Researcher: The target is a STAS/SEC14 domain-containing protein from Thalassotalea euphylliae.

Target sequence: MEQLLVFEKIRYQIDPPNNIFTVKVARNIDYKDIVVHYGNLMEDEGYYAGLNGLYDFSQLKRITGDHQILIDTAEVMNDPQVVSSPAKTAIVVFEKCGFFYEVLKMFCQAAAPSQNDFQIFDVSEKAEIERFLALPKNYYQLASNALPA

Starting minibinder sequence: MEEYFEILEELEEEVDEFDENFKYLFRFYKKMIKLFIRRFSGKNEEEFEEIIESLIEEARKLISKGDERGFKRLLRRLFKIFAYELDDLSEEEE

Modeller: Every structure and outcome here is a prediction, and none comes from measured binding.

Researcher: The first variant changes binder Asn21 to Met and Lys72 to Arg. Asn21, in helix 2, grazes the target's Tyr48 and Ala49, while Lys72, in helix 4, rests against its Glu43. Is the pair predicted to strengthen or weaken binding?

Modeller: To strengthen it, so this becomes the reference. Met21 only brushes target Ala49, and Arg72 still lies against Glu43. The pose shifts, moving binder Tyr24 from the target's Met42 and Ala49 toward Gln81 and Ser84, and bringing binder Leu25 onto Met42. The contacts offer no clear explanation, and this variant alone cannot apportion the credit.

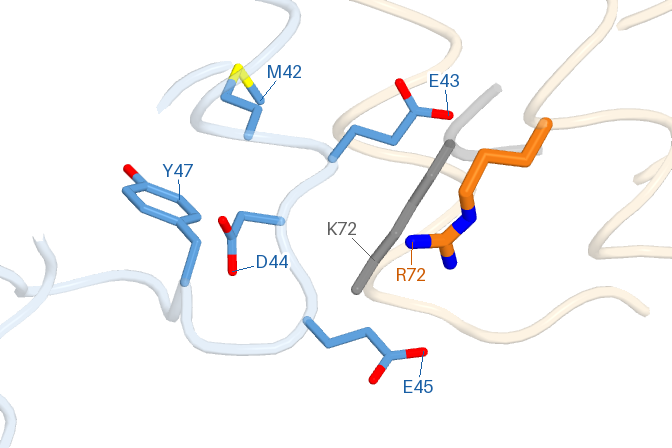
Binder Lys72 to Arg near target Met42, Glu43, Asp44 and Tyr47, with the old side chain gray, the new one orange and target residues blue. Only one of the repeated predictions is pictured each time, with dashes for its possible hydrogen bonds; the text counts only contacts that most of the models share.

Researcher: Binder Ala83, in helix 4, hydrogen bonds through its backbone to target Lys32. How does Ala83 to Tyr affect the computed favourability of binding?

Modeller: It drops sharply, and no reliable bound arrangement emerges. With the backbone so close to the target, there is probably too little room for an aromatic ring. We keep Ala83.

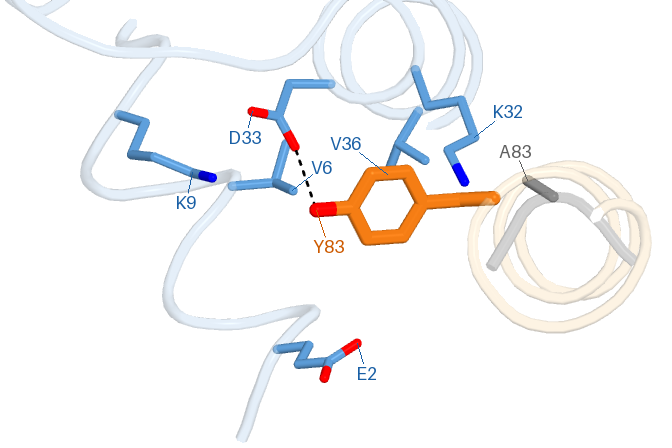
Binder Ala83 to Tyr, with target Val6, Lys32, Asp33 and Val36.

Researcher: Binder Tyr24, in helix 2, lies against the target's Gln81, Val82 and Ser84. Would Tyr24 to Trp be preferred over the reference?

Modeller: No, neither is predicted to bind better, and Tyr24 stays. In a shifted pose, Trp keeps target Val82 and reaches Met42, Tyr47 and Ala49. Binder Arg38 gains a salt bridge to target Glu75, but binder Leu25 and Arg27 give up packing. The gains and losses may simply cancel.

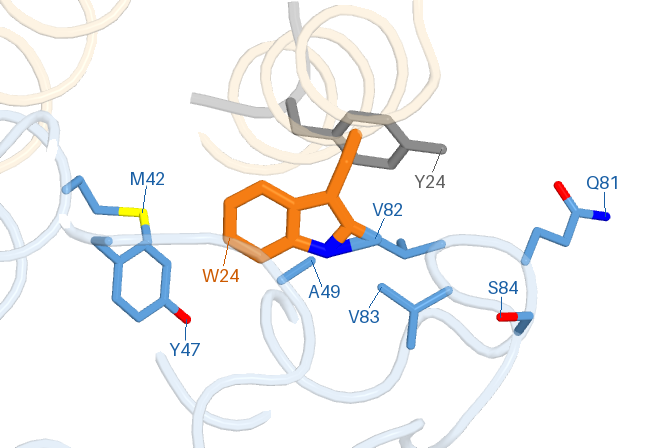
Binder Tyr24 to Trp, with target Met42, Tyr47, Ala49, Gln81, Val82 and Ser84.

Researcher: Binder Met21 skims target Ala49, and binder Phe79, in helix 4, sits on target Val35 and Val36. Do Met21 to Gly and Phe79 to Tyr together cost us anything?

Modeller: Yes, predicted binding falls, so neither is kept. Gly21 makes no lasting contact, while Tyr79 meets the target's Val35, Tyr38 and Gly39. Binder Tyr24 also loses target Val82. Glycine may loosen the helix, or the added hydroxyl may suit a largely nonpolar surface poorly, but the effects cannot be separated.

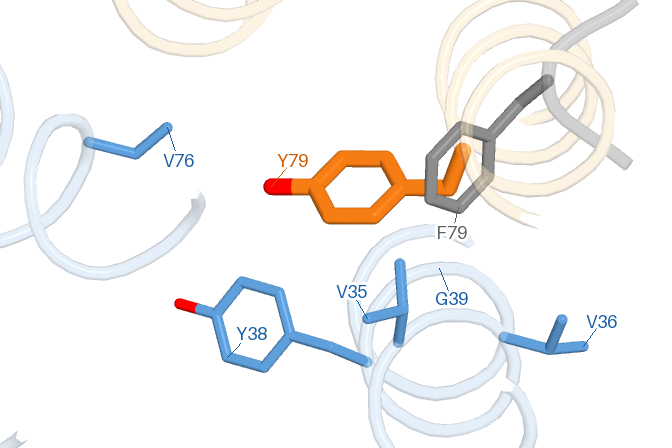
Binder Phe79 to Tyr, with target Val35, Val36, Tyr38 and Gly39.

Researcher: Binder Arg72 leans on target Glu43. With Arg72 to Lys, restoring the starting residue, is the variant a stronger binder?

Modeller: No, it is expected to bind about as well, and the reference keeps Arg. Lys also leans on Glu43, so either long, positive side chain seems to suit this acidic neighbourhood. Since this variant differs from the start only by Met21, that change probably supplied much of the earlier gain.

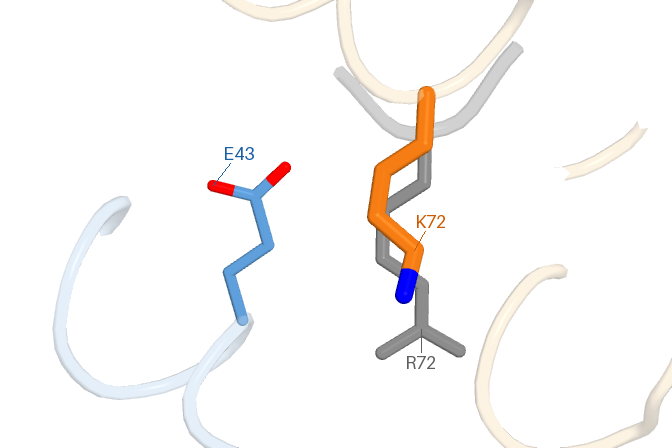
Binder Arg72 to Lys, beside target Glu43.

Researcher: Back at binder Tyr24, against the target's Gln81, Val82 and Ser84, which way does affinity move with Tyr24 to Thr?

Modeller: Predicted affinity stays put, and we retain Tyr. Thr touches only target Val82, but binder Arg27 gains a salt bridge to target Asp79 and packing against Val82, which may compensate. With both Trp and Thr tolerated, size at position 24 seems to matter little in this reference.

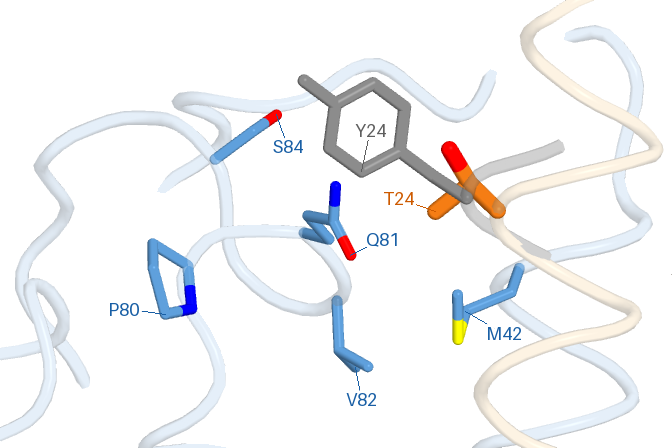
Binder Tyr24 to Thr, with target Met42, Gln81, Val82 and Ser84.

Researcher: Binder Tyr84, in helix 4, hydrogen bonds to target Asp33 and covers target Val36. Is Tyr84 to Pro predicted to strengthen or weaken binding?

Modeller: To weaken it, so Tyr84 stays. Pro has no persistent contact with the target, and the pose shifts. Losing the ring and hydroxyl is a plausible cause. Proline also lacks the backbone hydrogen a helix relies on, so it may distort this stretch.

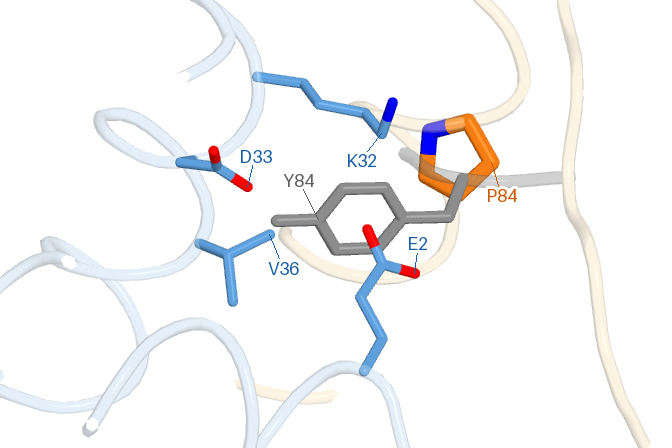
Binder Tyr84 to Pro, with target Glu2, Lys32, Asp33 and Val36.

Researcher: Binder Tyr29, in helix 2, packs against target Gly39 and hydrogen bonds to its backbone. What does Tyr29 to Asp do to the favourability of binding?

Modeller: It falls steeply in the prediction, which yields no trustworthy pose. Glycine leaves a flat patch on the target helix that a ring can cover. Asp is probably too short for that, and it brings negative charge toward an already acidic face. The change is dropped.

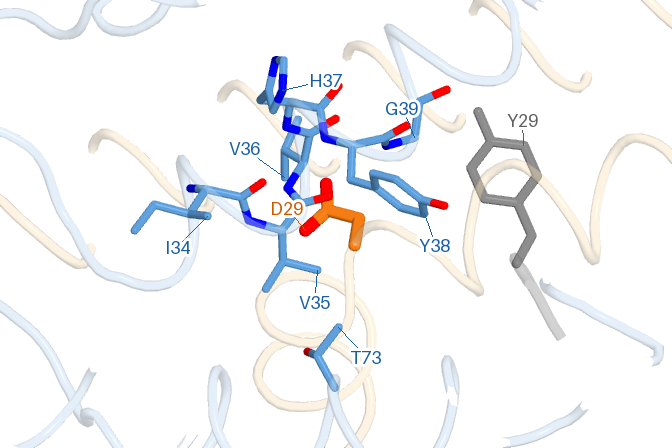
Binder Tyr29 to Asp, with the variant laid onto the earlier design's pose near target Val35, Tyr38 and Gly39.

Researcher: Binder Leu25, in helix 2, contacts the target's Met42 and Glu43. Would Leu25 to Phe be preferred over the reference?

Modeller: Yes, it is predicted to bind better and becomes the new reference. Phe keeps target Met42 and reaches Tyr47. As the pose shifts, binder Tyr24 hydrogen bonds to Tyr47 and binder Phe28 reaches target Met77, although binder Tyr29 loses its bond to Gly39. The larger ring probably fits the hydrophobic surface of Met42 and Tyr47 more fully.

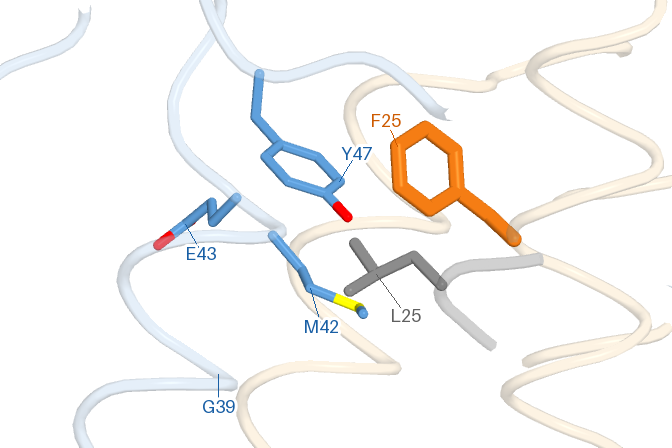
Binder Leu25 to Phe, with target Gly39, Met42, Glu43 and Tyr47.

Researcher: Binder Met32, further along helix 2, rests on target Val76. Does Met32 to Gln cost us anything?

Modeller: Yes, a great deal of predicted binding, so Met32 stays. Gln touches target Val35 and hydrogen bonds to Thr73, but no longer packs against Val76. The salt bridge from binder Arg38 to target Glu75 also goes. The new hydrogen bond probably cannot repay the cost of putting a polar amide among nonpolar groups.

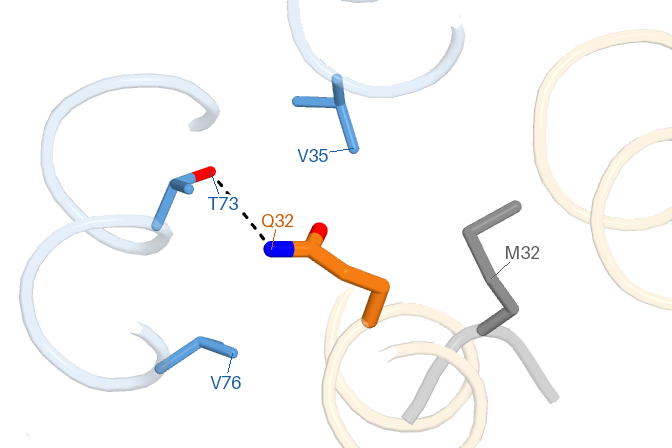
Binder Met32 to Gln, with the old binder laid onto the new pose near target Val35, Thr73 and Val76.

Researcher: Binder Phe82, in helix 4, lies against the target's Ile69 and Thr73. Does Phe82 to Ile make a stronger binder?

Modeller: No, its modelled binding is about equal, and Phe82 is retained. Ile only grazes target Ile69, while binder Lys31 picks up target Val82. The ring's contacts seem to contribute little, at least when another hydrophobic residue takes its place.

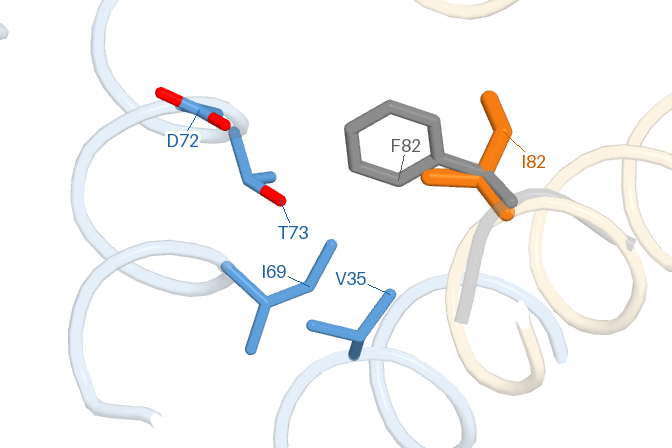
Binder Phe82 to Ile, with target Val35, Ile69, Asp72 and Thr73.

Researcher: Binder Met21 now packs against target Tyr48, and binder Glu93, at the end of helix 4, has no stable target contact. Which way does affinity move with Met21 to Arg plus Glu93 to Leu?

Modeller: Far downward in the prediction, and both are discarded. Arg21 hydrogen bonds to the backbone of target Asp44 and Tyr47 and touches Glu45, while Leu93 stays clear of the target. The pose shifts, and binder Tyr24 and Phe25 both lose their hold on Tyr47. Arg21 may be pulling the binder out of its better fit, though Leu93 could also contribute.

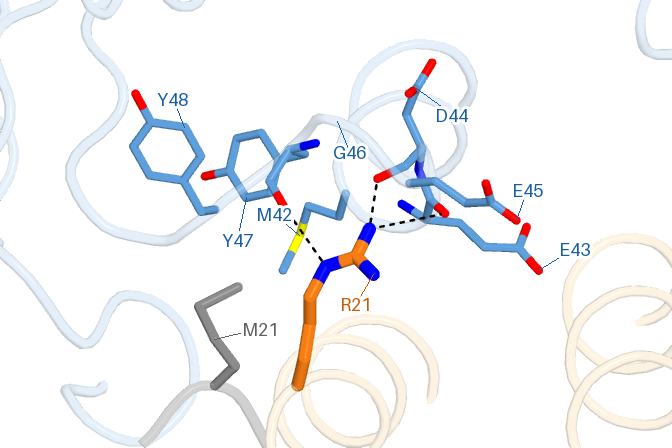
Binder Met21 to Arg, with target Asp44, Glu45, Tyr47 and Tyr48.

Researcher: In this reference, binder Arg72 hydrogen bonds to the backbone of the target's Met42, Asp44 and Tyr47. Is Arg72 to Asp predicted to strengthen or weaken binding?

Modeller: To weaken it greatly, with no dependable pose, so Arg72 remains. Asp cannot donate hydrogen bonds to backbone carbonyls, and the target's Glu43, Asp44 and Glu45 would likely repel it. Given that Lys was tolerated earlier, positive charge and reach seem to matter more than arginine itself.

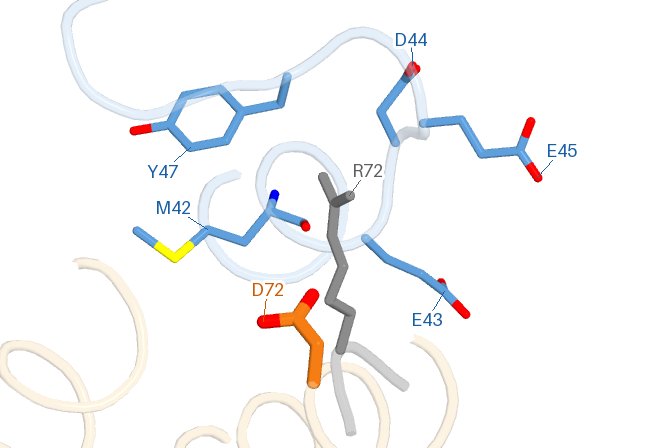
Binder Arg72 to Asp, with the variant laid onto the earlier design's pose near target Met42, Glu43, Asp44, Glu45 and Tyr47.

Researcher: Binder Phe28, in helix 2, touches the target's Met42, Val76 and Met77. How does Phe28 to Val affect the favourability of binding?

Modeller: The computed favourability rises, and this becomes the reference. Val gives up target Val76 but keeps both methionines. Binder Arg27 gains hydrogen bonds to target Ser84 and the Val82 backbone, and binder Lys31 bonds to target Gln81, though the Arg38 salt bridge to target Glu75 is lost. A smaller hydrophobic side chain may let helix 2 settle closer to that target loop.

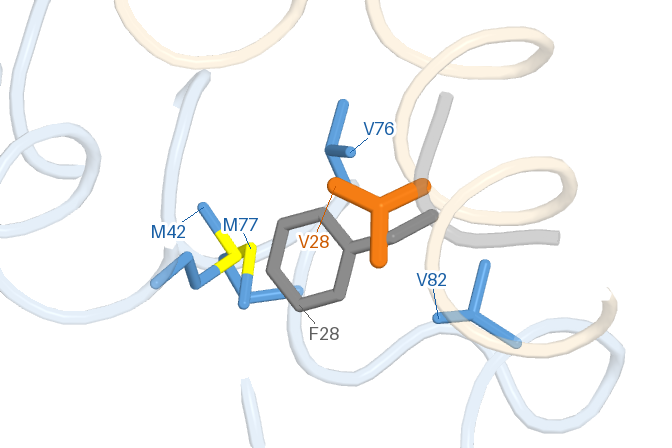
Binder Phe28 to Val, with target Met42, Val76, Met77 and Val82.

Researcher: Neither binder Leu11, in helix 1, nor the terminal Glu94 keeps in contact with the target. Would Leu11 to Phe with Glu94 to Ser be preferred over the reference?

Modeller: No, predicted binding is much the same, and neither is adopted. Both new residues stay off the target, which probably explains the lack of effect, although binder Arg72 and Tyr84 shed packing against target Glu43 and Glu2, respectively.

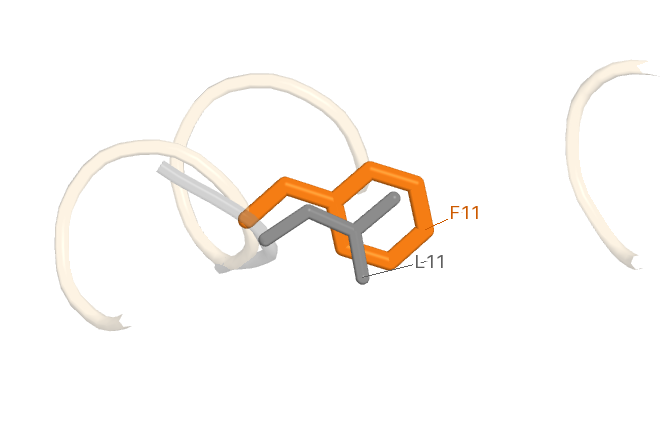
Binder Leu11 to Phe, with no target residue close enough to be drawn.

Researcher: Which design is best overall?

Modeller: The one combining Asn21 to Met, Leu25 to Phe, Phe28 to Val and Lys72 to Arg. It is predicted to bind far better than the start, with a confidently modelled interface.

Final sequence: MEEYFEILEELEEEVDEFDEMFKYFFRVYKKMIKLFIRRFSGKNEEEFEEIIESLIEEARKLISKGDERGFRRLLRRLFKIFAYELDDLSEEEE

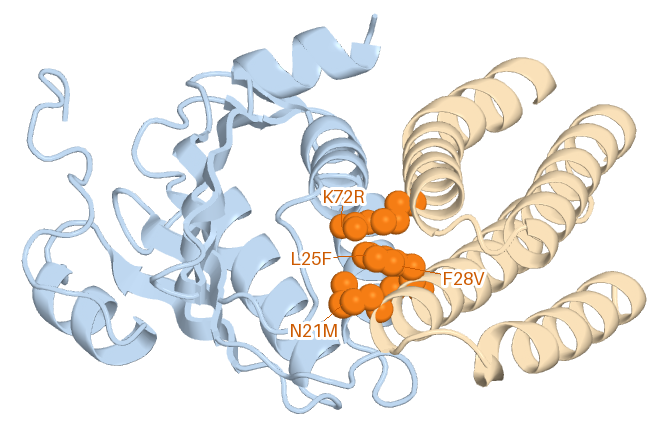
The whole final complex, with the target pale blue, the binder pale orange and side chains that differ from the start as orange spheres.

Researcher: What does this target want from a binder?

Modeller: The predictions favor a hydrophobic centre, supplied by helices 2 and 4, with a positive rim. On the binder, that means Phe25 against target Met42 and Tyr47, a compact Val28 against Met42 and Met77, and a nonpolar Met32 on Val76. Binder Met21 meets target Tyr48, and binder Phe79 lies across the target helix from Val35 to Met42, though neither was replaced on its own. The predictions also favor keeping the binder's Tyr29 and Tyr84, and a small residue at 83.

At the rim, binder position 72 favors a long, positive side chain beside the target's acidic Glu43 to Glu45. The binder's Lys31, Arg39, Arg69 and Arg76 form modelled salt bridges with target Asp79, Asp72, Glu45 and Glu43, respectively, though none was varied. Binder positions 24 and 82 appear more forgiving.

The predictions argue against Asp at binder positions 29 or 72, a polar amide at 32, a bulky ring at 83 and proline at 84. They also caution against judging a change by its new hydrogen bonds, which can come at the expense of hydrophobic fit.